# Notebook: a three-helix minibinder on a ferritin/DPS domain

The target is a Ferritin/DPS domain-containing protein from Pseudomonadota.

Target sequence: MSQQSNIDSLTHVLGQTFGLYVQTHGYHWNVEGPQFRQLHMLFEEQYQNLWEALDEIAERIRCLGAYAPGSLSELVALAGETPAAAQSAEAMVDALIAANSDMADTLREAITTAQDAGDEVSAGMLTDRLEWHEKELWMMKSSRK

Starting binder: SKAEEQAREMIEKAMREMAKLEKDFRALKKKKGGELSEEDRKATQEKMYEIVENYLQDYMAFLEENAGDPEALEAAKAYRKKAS

Predicted starting complex, target first:
């Protein structure tokens, strides 16, 4: 039971990371305006990190003897709402702040679930993910002052 | 090695598909005068979901085929760093 809850939790983290990757990559293609160079580069760095996280999380799920979601409909459902098209660079940053905040909340719960299952390897990986998201949030929130 | 070739093909396929999607997106945006409807943006996003999903399925298959081969895992990680 607690092992299956841990696997379900990691699967949710995977789906949410997948959705954030698509959102961030899409904003990288769409961003315009006076902050173009800074945001275009920032969004690229972010989606590259998220891409690597997909592999890392999927590998962890496999190590636990489980399968990652196997269909587009399953991954889309786990990713949650399709993000609204952001029309301005400011709207894109605000949307990513909200999405990364939600991701950080999910990661905090997932860390506890992994620890309760005795899965310290997953808890460590998820803690590293949480640290990255919190740093990105700090940077994005600071840029919006 | 065979594992390196598998990792490369898997990653290059996803990269080719993503590059094509970007090219199609920019062509569509130019055709529509720089403004895409919400429907057009959603369609592009769903294609990106498909590319990433197919990559994850390929990666999970790669892990299964190369279970117990730590060199295969390191090859995939090394190639991804080069491609990014």
């Amino acid at each position: 039971m607690s092992q299956q809850s841990n696997i379900d939790s990691l699967t949710h983290v995977l789906g949410q990371t997948f959705g954030l990757y698509v959102q961030t990559h899409g904003y990288h293609w769409n961003v315009e305006g006076p902050q173009f160079r800074q945001l275009h580069m920032l969004f690229e760095e972010q989606y590259q990190n998220l891409w690597e996280a997909l592999d890392e999380i999927a590998e962890r799920i496999r190590c636990l003897g489980a399968y990652a979601p196997g269909s587009l409909s399953e991954l889309v459902a786990l990713a949650g709402e399709t993000p609204a098209a952001a029309q301005s660079a400011e709207a894109m940053v605000d949307a990513l702040i909200a999405a990364n905040s939600d991701m950080a909340d999910t990661l905090r719960e997932a860390i506890t679930t992994a620890q309760d299952a005795g899965d310290e390897v997953s808890a460590g990986m998820l803690t590293d993910r949480l640290e990255w998201h919190e740093k990105e949030l700090w940077m994005m929130k600071s840029s919006r002052k | 090695s065979k594992a390196e070739e598998q990792a490369r093909e898997m990653i290059e396929k996803a990269m080719r598909e993503m590059a094509k999607l970007e090219k199609d997106f920019r062509a569509l945006k130019k055709k529509k005068g720089g403004e895409l409807s919400e429907e057009d943006r959603k369609a592009t996003q769903e294609k990106m979901y498909e590319i990433v999903e197919n990559y994850l399925q390929d990666y999970m298959a790669f892990l299964e085929e190369n279970a117990g081969d730590p060199e295969a895992l390191e090859a995939a990680k090394a190639y991804r760093k080069k491609a990014s």

The structures here are predicted, and each binding outcome is judged from the predicted interface; nothing was measured.

## The two ends of helix 2

The first variant was E64K, near the end of the binder's helix 2. E64 formed a salt bridge with the target's R62. When E64K was introduced, the complex with the target was predicted to be no different, so the starting design stayed the current lead. K64 still lay against R62, but the salt bridge was gone and two positive charges now sat close together. That this cost nothing in the prediction suggests the original salt bridge contributed little.

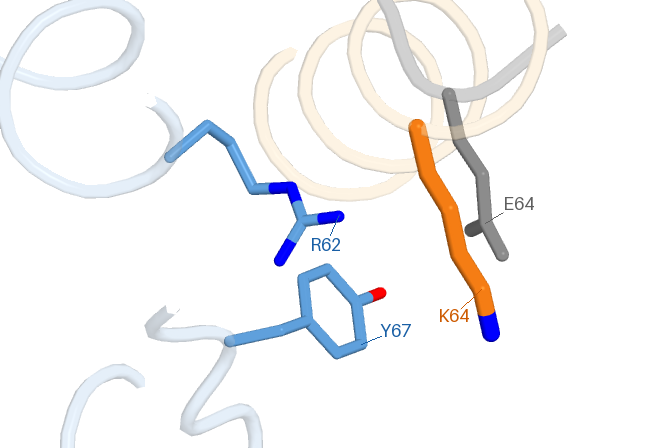
Close-up of E64K, with the old side chain in gray, the new one in orange, and the target's R62 and Y67 in blue. Throughout, dashed lines are the polar contacts of just the one model drawn; some don't hold up in repeat predictions, and the text doesn't count them.

The next variant, R41K, was at the other end of the same helix. R41 hydrogen-bonded to the target's N30. Introduced into this binder, R41K was a neutral change for predicted binding, and the lead was kept. K41 retained the positive charge but came only loosely near N30. Further along the helix, the binder's E53 lost its packing on the target's S71, L72 and L75 and picked up a hydrogen bond to S73. The hydrogen bond to N30 was probably worth little on its own.

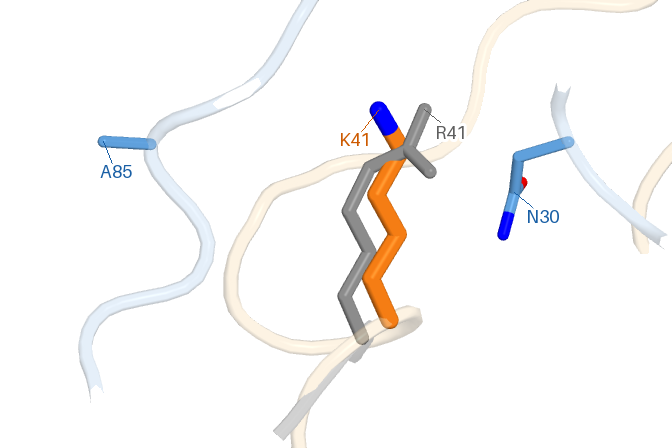
Close-up of R41K, with the target's N30 and A85.

## Helix 1 over W29 and N30

This variant paired two mutations, F25H and S84T. F25, in helix 1, packed on the target's W29 and N30. S84, at the binder's C-terminus, had no steady contact with the target. Where F25H/S84T was made, this binder's predicted affinity climbed, and the pair was carried forward as the current lead. The binder's H25 still packed on W29 and now hydrogen-bonded to N30, while T84 only came near the target's Q48 and E52. A histidine offers an aromatic ring to the tryptophan and a polar group to the asparagine, which may explain the gain. Because the mutations arrived together, the credit cannot be assigned to either one.

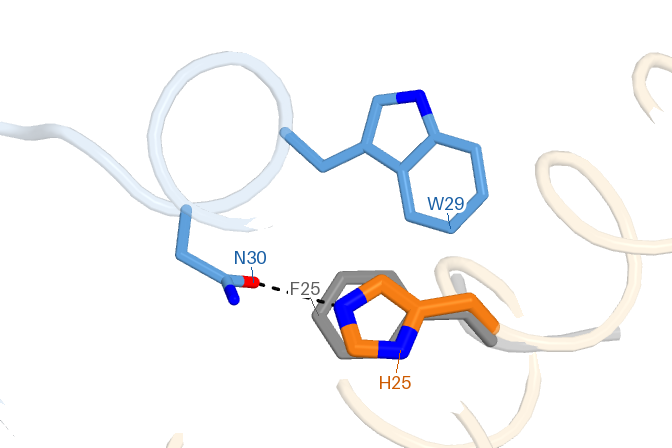
Close-up of F25H, with the target's W29 and N30.

## The middle of helix 2

E53Y came next, in the middle of helix 2. In the current lead, E53 packed on the target's L72. Following E53Y, the binder–target complex showed improved predicted binding, and Y53 joined the lead. The tyrosine side chain packed on G70, S71, L72 and L75 and hydrogen-bonded to the backbone of G70 and S71. Nearby, the binder's Q57 gained a hydrogen bond to the backbone of P69. A likely reason is that tyrosine brings both a broad ring for the leucines and a hydroxyl for the exposed backbone, where glutamate had mainly charge to offer.

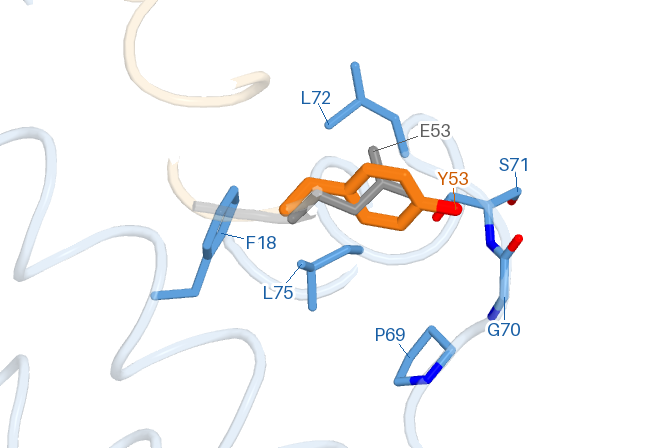
Close-up of E53Y, with the target's F18, P69, G70, S71, L72 and L75.

The following variant combined M48L and Y55V, also in helix 2. M48 packed on the target's V22, H25 and W29. Y55 packed on W51 and D55 and hydrogen-bonded to D55. M48L/Y55V was predicted to weaken the complex with the target by a wide margin, and the lead was left as it was. L48 kept all three of the methionine's contacts, but V55 reached only W51. Other contacts moved too: the binder's M18 shifted from W29 to W51, Y49 lost a hydrogen bond to T82, and Y53 no longer packed on G70. Valine is too small and too nonpolar to replace tyrosine at D55, so Y55V looks the likelier cause, though neither mutation was tried alone.

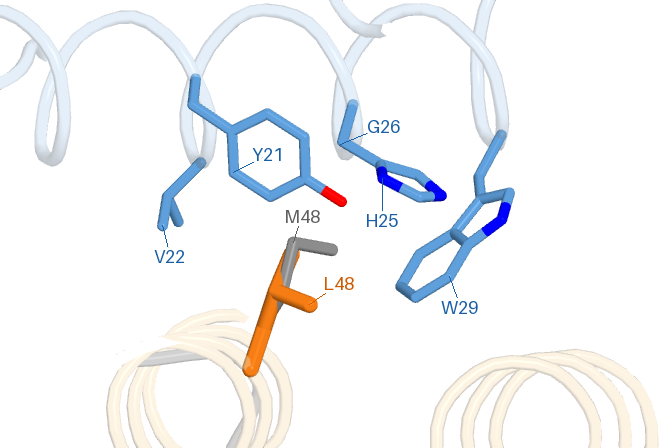
Close-up of M48L, with the target's Y21, V22, H25, G26 and W29.

## Helix 1 over W51

A14F was a single mutation in helix 1, where A14 already made a small contact with the target's W51. When A14F was introduced, the complex with the target was predicted to be tighter, and F14 was carried forward in the lead. F14 packed on W51, and the binder's I11 and M15 now did so as well. Y55 gained a hydrogen bond to W51, while V52 lost its packing there. The larger aromatic side chain probably covers the broad face of a tryptophan better than alanine's single methyl group.

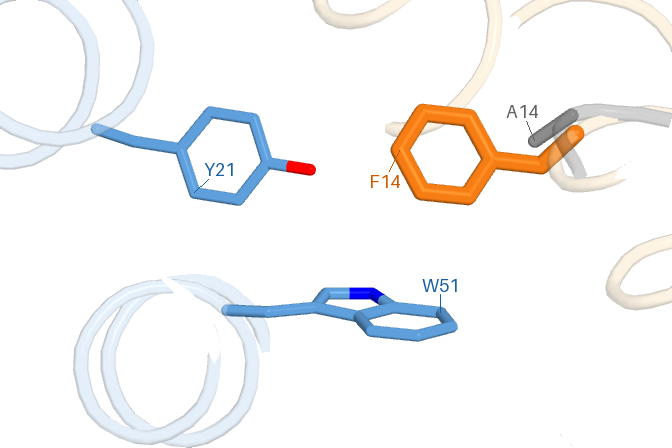
Close-up of A14F, with the target's Y21 and W51.

## From the T82 loop to the G70 turn

The next variant joined Y49Q in helix 2 with T84S at the C-terminus. Y49 packed on the target's F18, V22 and V76 and hydrogen-bonded to T82. T84, in the current lead, packed on Q48 and W51. Introduced into this binder, Y49Q/T84S was a neutral change for predicted binding, and neither mutation was kept. Q49 held on to F18 and V22 but lost V76 and T82, and S84 kept only Q48. Meanwhile the binder's Q45 hydrogen-bonded to the backbone of T82 and packed on A84, which may have offset part of the loss.

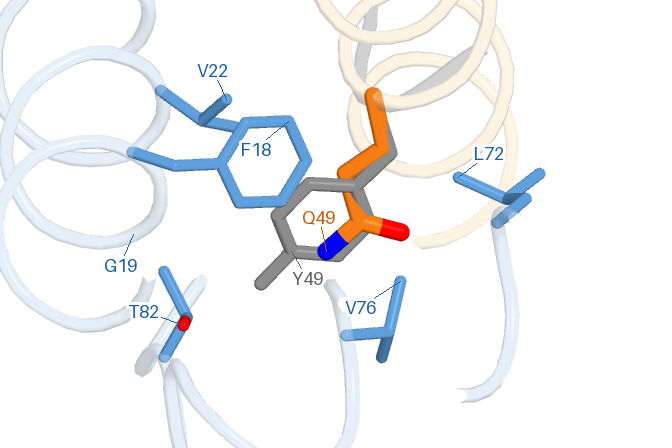
Close-up of Y49Q, with the target's F18, G19, V22, L72, V76 and T82.

K29R, in helix 1, was then tried together with T84S. K29 formed a salt bridge with the target's E32, and T84 again packed on Q48 and W51. Where K29R/T84S was made, this binder's predicted affinity was preserved, and the lead did not change. R29 kept the salt bridge, packed on N30 and added hydrogen bonds to the backbone of W29 and N30, while S84 kept only Q48. The contacts do not explain why the extra hydrogen bonds brought no gain.

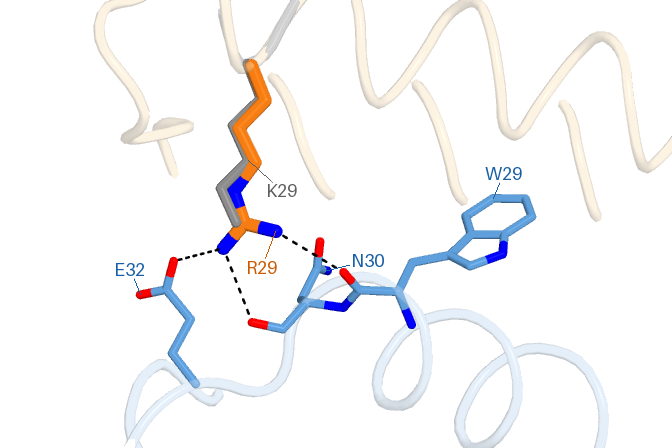
Close-up of K29R, with the target's W29, N30 and E32.

F14L and Y53Q were introduced together, one in helix 1 and one in helix 2. F14 packed on the target's W51. Y53 packed on G70, S71, L72 and L75 and hydrogen-bonded to the backbone of G70 and S71. Following F14L/Y53Q, the binder–target complex showed severely impaired predicted binding, and the lead stood. L14 still touched W51, but I11 and M15 no longer did, and Y55 lost its hydrogen bond there. Q53 kept only L72. Both sites lost an aromatic ring, which fits the result, but the variant cannot say which loss mattered more.

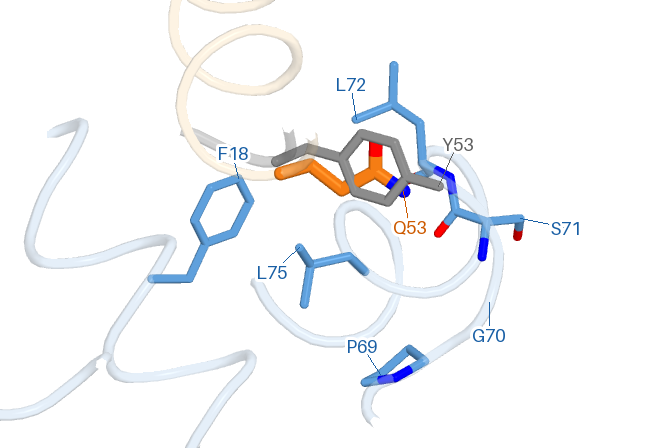
Close-up of Y53Q, with the target's F18, P69, G70, S71, L72 and L75.

## The start of helix 2 and the loop around A85

Position 41 came up again with R41L. In the current lead, R41 packed on the target's N30 and A85 and hydrogen-bonded to the backbone of A86. R41L was predicted to leave the complex with the target unchanged, and R41 was retained. L41 packed on A84 and A85 instead. The binder's Q45 gained hydrogen bonds to the backbone of T82 and P83 and packed on A84. The small alanines of this loop seem to accept a nonpolar side chain about as well as a charged one.

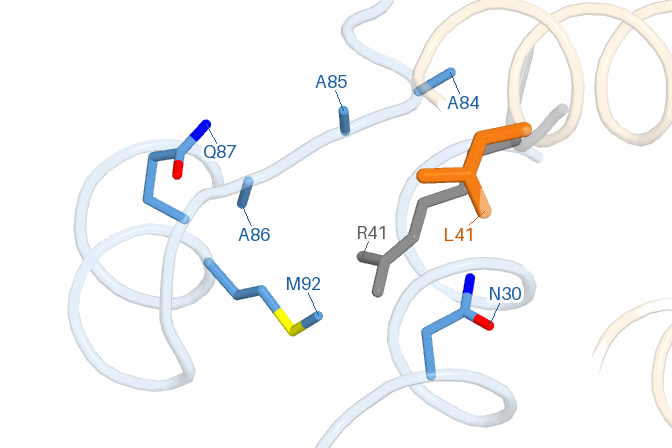
Close-up of R41L, with the target's N30, A84, A85, A86, Q87 and M92.

The next variant paired R41D with Y53P. R41 had the contacts just described, and Y53 had its packing and backbone hydrogen bonds around G70 and S71. When R41D/Y53P was introduced, the complex with the target was predicted to be weaker, and the lead was kept. D41 hydrogen-bonded to N30 and packed on A85. P53 packed on F18 and L72 but lost G70, S71 and L75. Y49 lost its hydrogen bond to T82, Q57 its hydrogen bond to the backbone of P69, and Y59 its packing on A58. Proline fits poorly in the middle of a helix and has no hydroxyl, so Y53P is a plausible cause, but R41D was not tested separately.

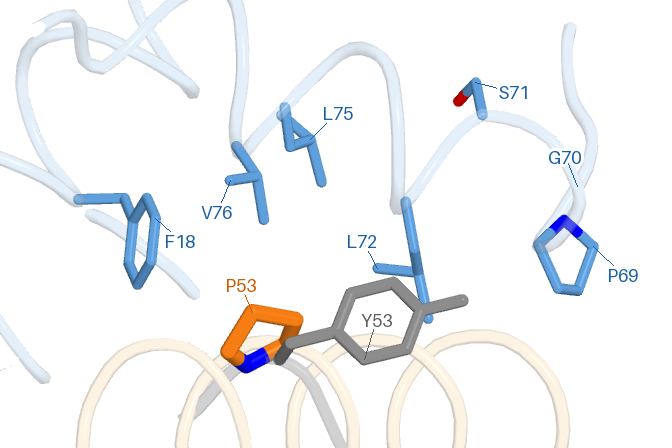
Close-up of Y53P, with the target's F18, P69, G70, S71, L72, L75 and V76.

## Around W51, F18 and Y21

M15V in helix 1 was combined with V52N in helix 2. M15 packed on the target's W51, and V52 packed on F18 and Y21. Introduced into this binder, M15V/V52N was a large setback for predicted binding, and neither mutation was carried forward. V15 had no steady contact with the target. N52 stayed against F18 and Y21 and even hydrogen-bonded to Y21. I11 lost W51, and R41 lost N30 and the backbone of A86. Valine is shorter than methionine, and a polar amide is a poor match for aromatic rings; either could have contributed, and the pair does not separate them.

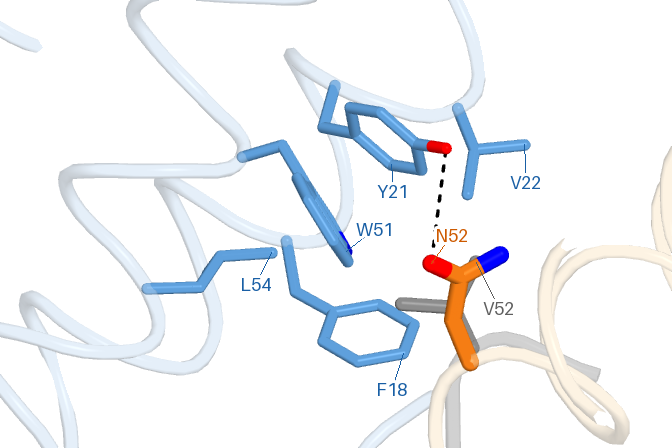
Close-up of V52N, with the target's F18, Y21, V22, W51 and L54.

T84S was then tried alone. T84 packed on the target's Q48 and W51. Where T84S was made, this binder's predicted affinity was preserved, and T84 stayed in the lead. S84 kept Q48 but lost W51, and the binder's Y59 lost its packing on A58. The one methyl group that separates threonine from serine appears to matter little here.

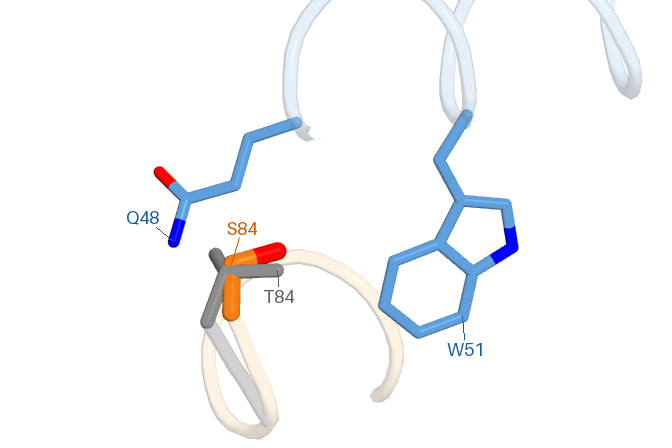
Close-up of T84S, with the target's Q48 and W51.

F14V and Y53I changed the same two positions as F14L/Y53Q had. F14 packed on the target's W51, and Y53 covered G70, S71, L72 and L75. Following F14V/Y53I, the binder–target complex showed badly impaired predicted binding, and the lead was unchanged. V14 still touched W51 and V52 joined it, but I11 and M15 dropped away. I53 moved to F18 and V76, losing every contact the tyrosine had made. Isoleucine is greasy but cannot hydrogen-bond through its side chain, which suggests that hydrophobicity alone is not enough at 53. The change at 14 shares any blame.

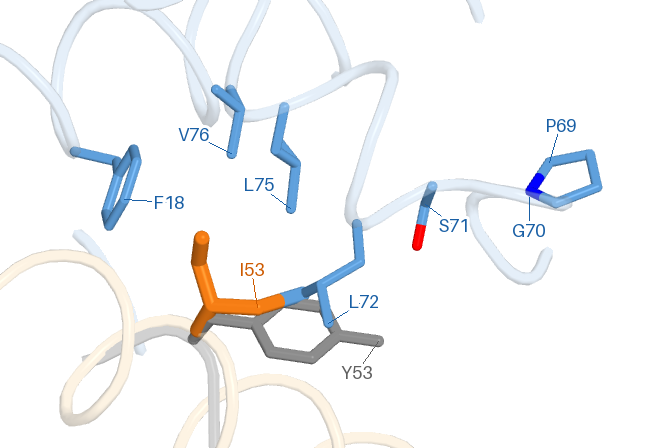
Close-up of Y53I, with the target's F18, P69, G70, S71, L72, L75 and V76.

## The outer edge of helix 2

Q45L was a single mutation near the start of helix 2, where Q45 packed on the target's T82. Q45L was predicted to leave the complex with the target unchanged, and Q45 was kept. L45 lay near V22, T82 and P83 without settling firmly on any of them. Around it, K29 exchanged its salt bridge with E32 for a hydrogen bond to N30, R26 hydrogen-bonded to the backbone of W29, and R41 moved from N30 and A86 to the backbone of P83. These polar contacts seem able to rearrange at little cost.

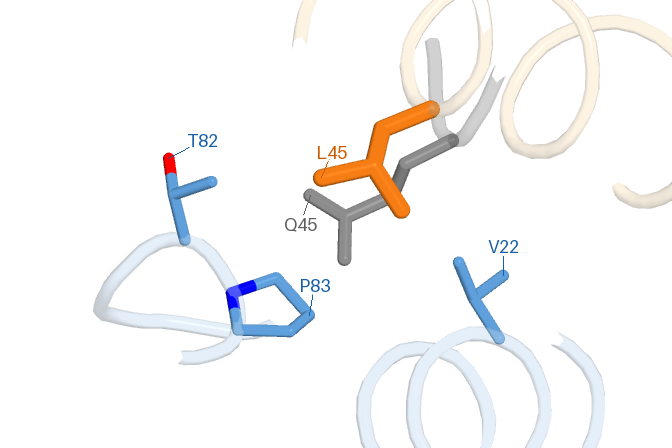
Close-up of Q45L, with the target's V22, T82 and P83.

R41N put a short polar side chain in place of R41, which packed on the target's N30 and A85 and hydrogen-bonded to the backbone of A86. When R41N was introduced, the complex with the target was predicted to be no different, and R41 remained. N41 packed on A84 and A85. Q45 packed on A84 and gained hydrogen bonds to the backbone of T82 and P83, while Y59 lost A58. As with lysine and leucine, the loss of the arginine made no clear difference.

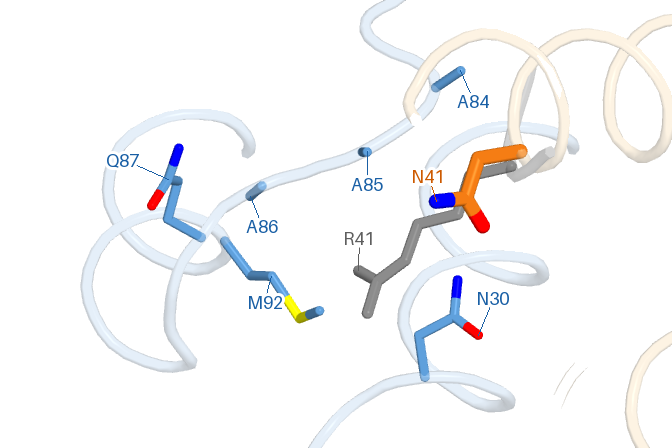
Close-up of R41N, with the target's N30, A84, A85, A86, Q87 and M92.

K42T changed a residue that only grazed the target's A84. Introduced into this binder, K42T was a neutral change for predicted binding, and the lead held. T42 was no closer to A84, though Q45 gained a hydrogen bond to the backbone of T82. A side chain with so little contact probably has little to lose.

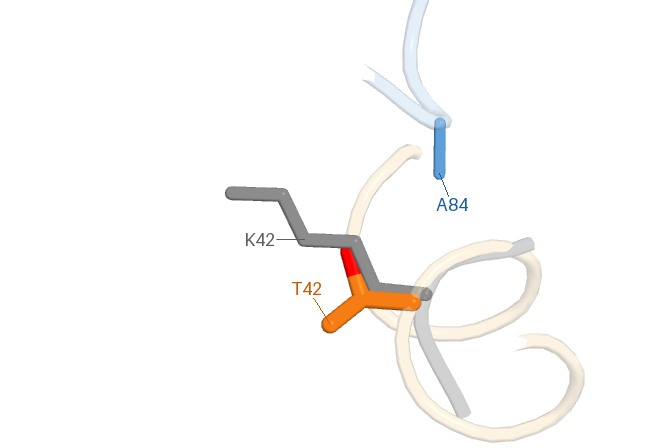
Close-up of K42T, with the target's A84.

Y59F removed a hydroxyl from a residue that packed on the target's D55 and A58. Where Y59F was made, this binder's predicted affinity was preserved, and Y59 was kept. F59 packed on the same two residues. The hydroxyl had made no hydrogen bond to the target, which fits the lack of change.

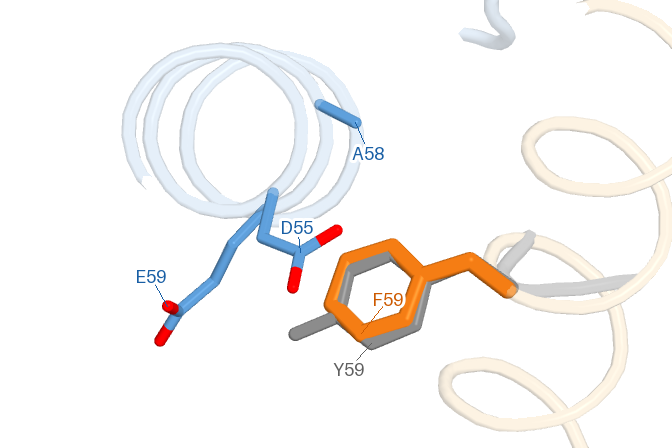
Close-up of Y59F, with the target's D55, A58 and E59.

The best design overall was therefore the one carrying F25H/S84T, E53Y and A14F, and it was predicted to bind far better than the starting binder.

Final binder: SKAEEQAREMIEKFMREMAKLEKDHRALKKKKGGELSEEDRKATQEKMYEIVYNYLQDYMAFLEENAGDPEALEAAKAYRKKAT

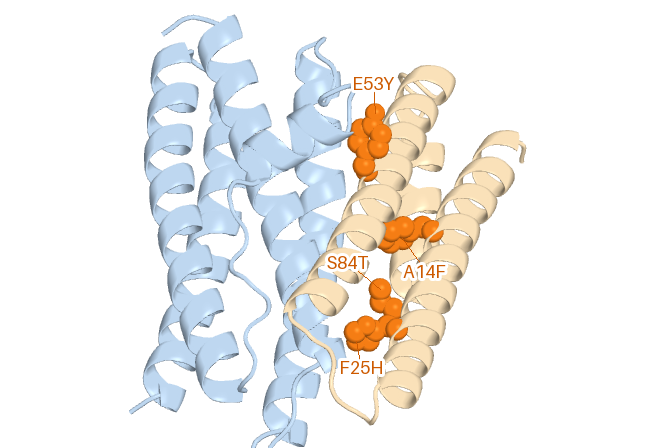
The whole final complex, with the target in pale blue, the binder in pale orange, and the side chains that differ from the start as orange spheres.

## What this target wants from a binder

The predictions favor aromatic side chains at a few central positions. Opposite the target's W51, position 14 wants a large ring: phenylalanine alone improved on alanine. Leucine and valine there went with large losses, though position 53 changed each time as well.

At position 53, facing G70, S71, L72 and L75, the predictions favor tyrosine, which combines a ring with a hydroxyl. It improved on glutamate by itself. Glutamine, proline and isoleucine all appeared in weaker variants, always beside a second mutation.

At position 25, histidine suits the target's W29 and N30. It arrived with S84T, but returning 84 to serine later changed nothing, so histidine probably did most of the work.

M15, M48, V52 and Y55 are best left alone. Pairs that altered them were predicted to be much weaker, although no single mutation was isolated. Shortening the side chains near W51 and D55, or placing a polar amide against F18 and Y21, looks risky.

The rim is more forgiving. Position 41 accepted lysine, leucine and asparagine, and single changes at 42, 45, 59, 64 and 84 were also neutral. So were K29R and Y49Q, each paired with T84S. The predictions therefore favor securing the aromatic contacts first and using the rim for other needs, such as solubility.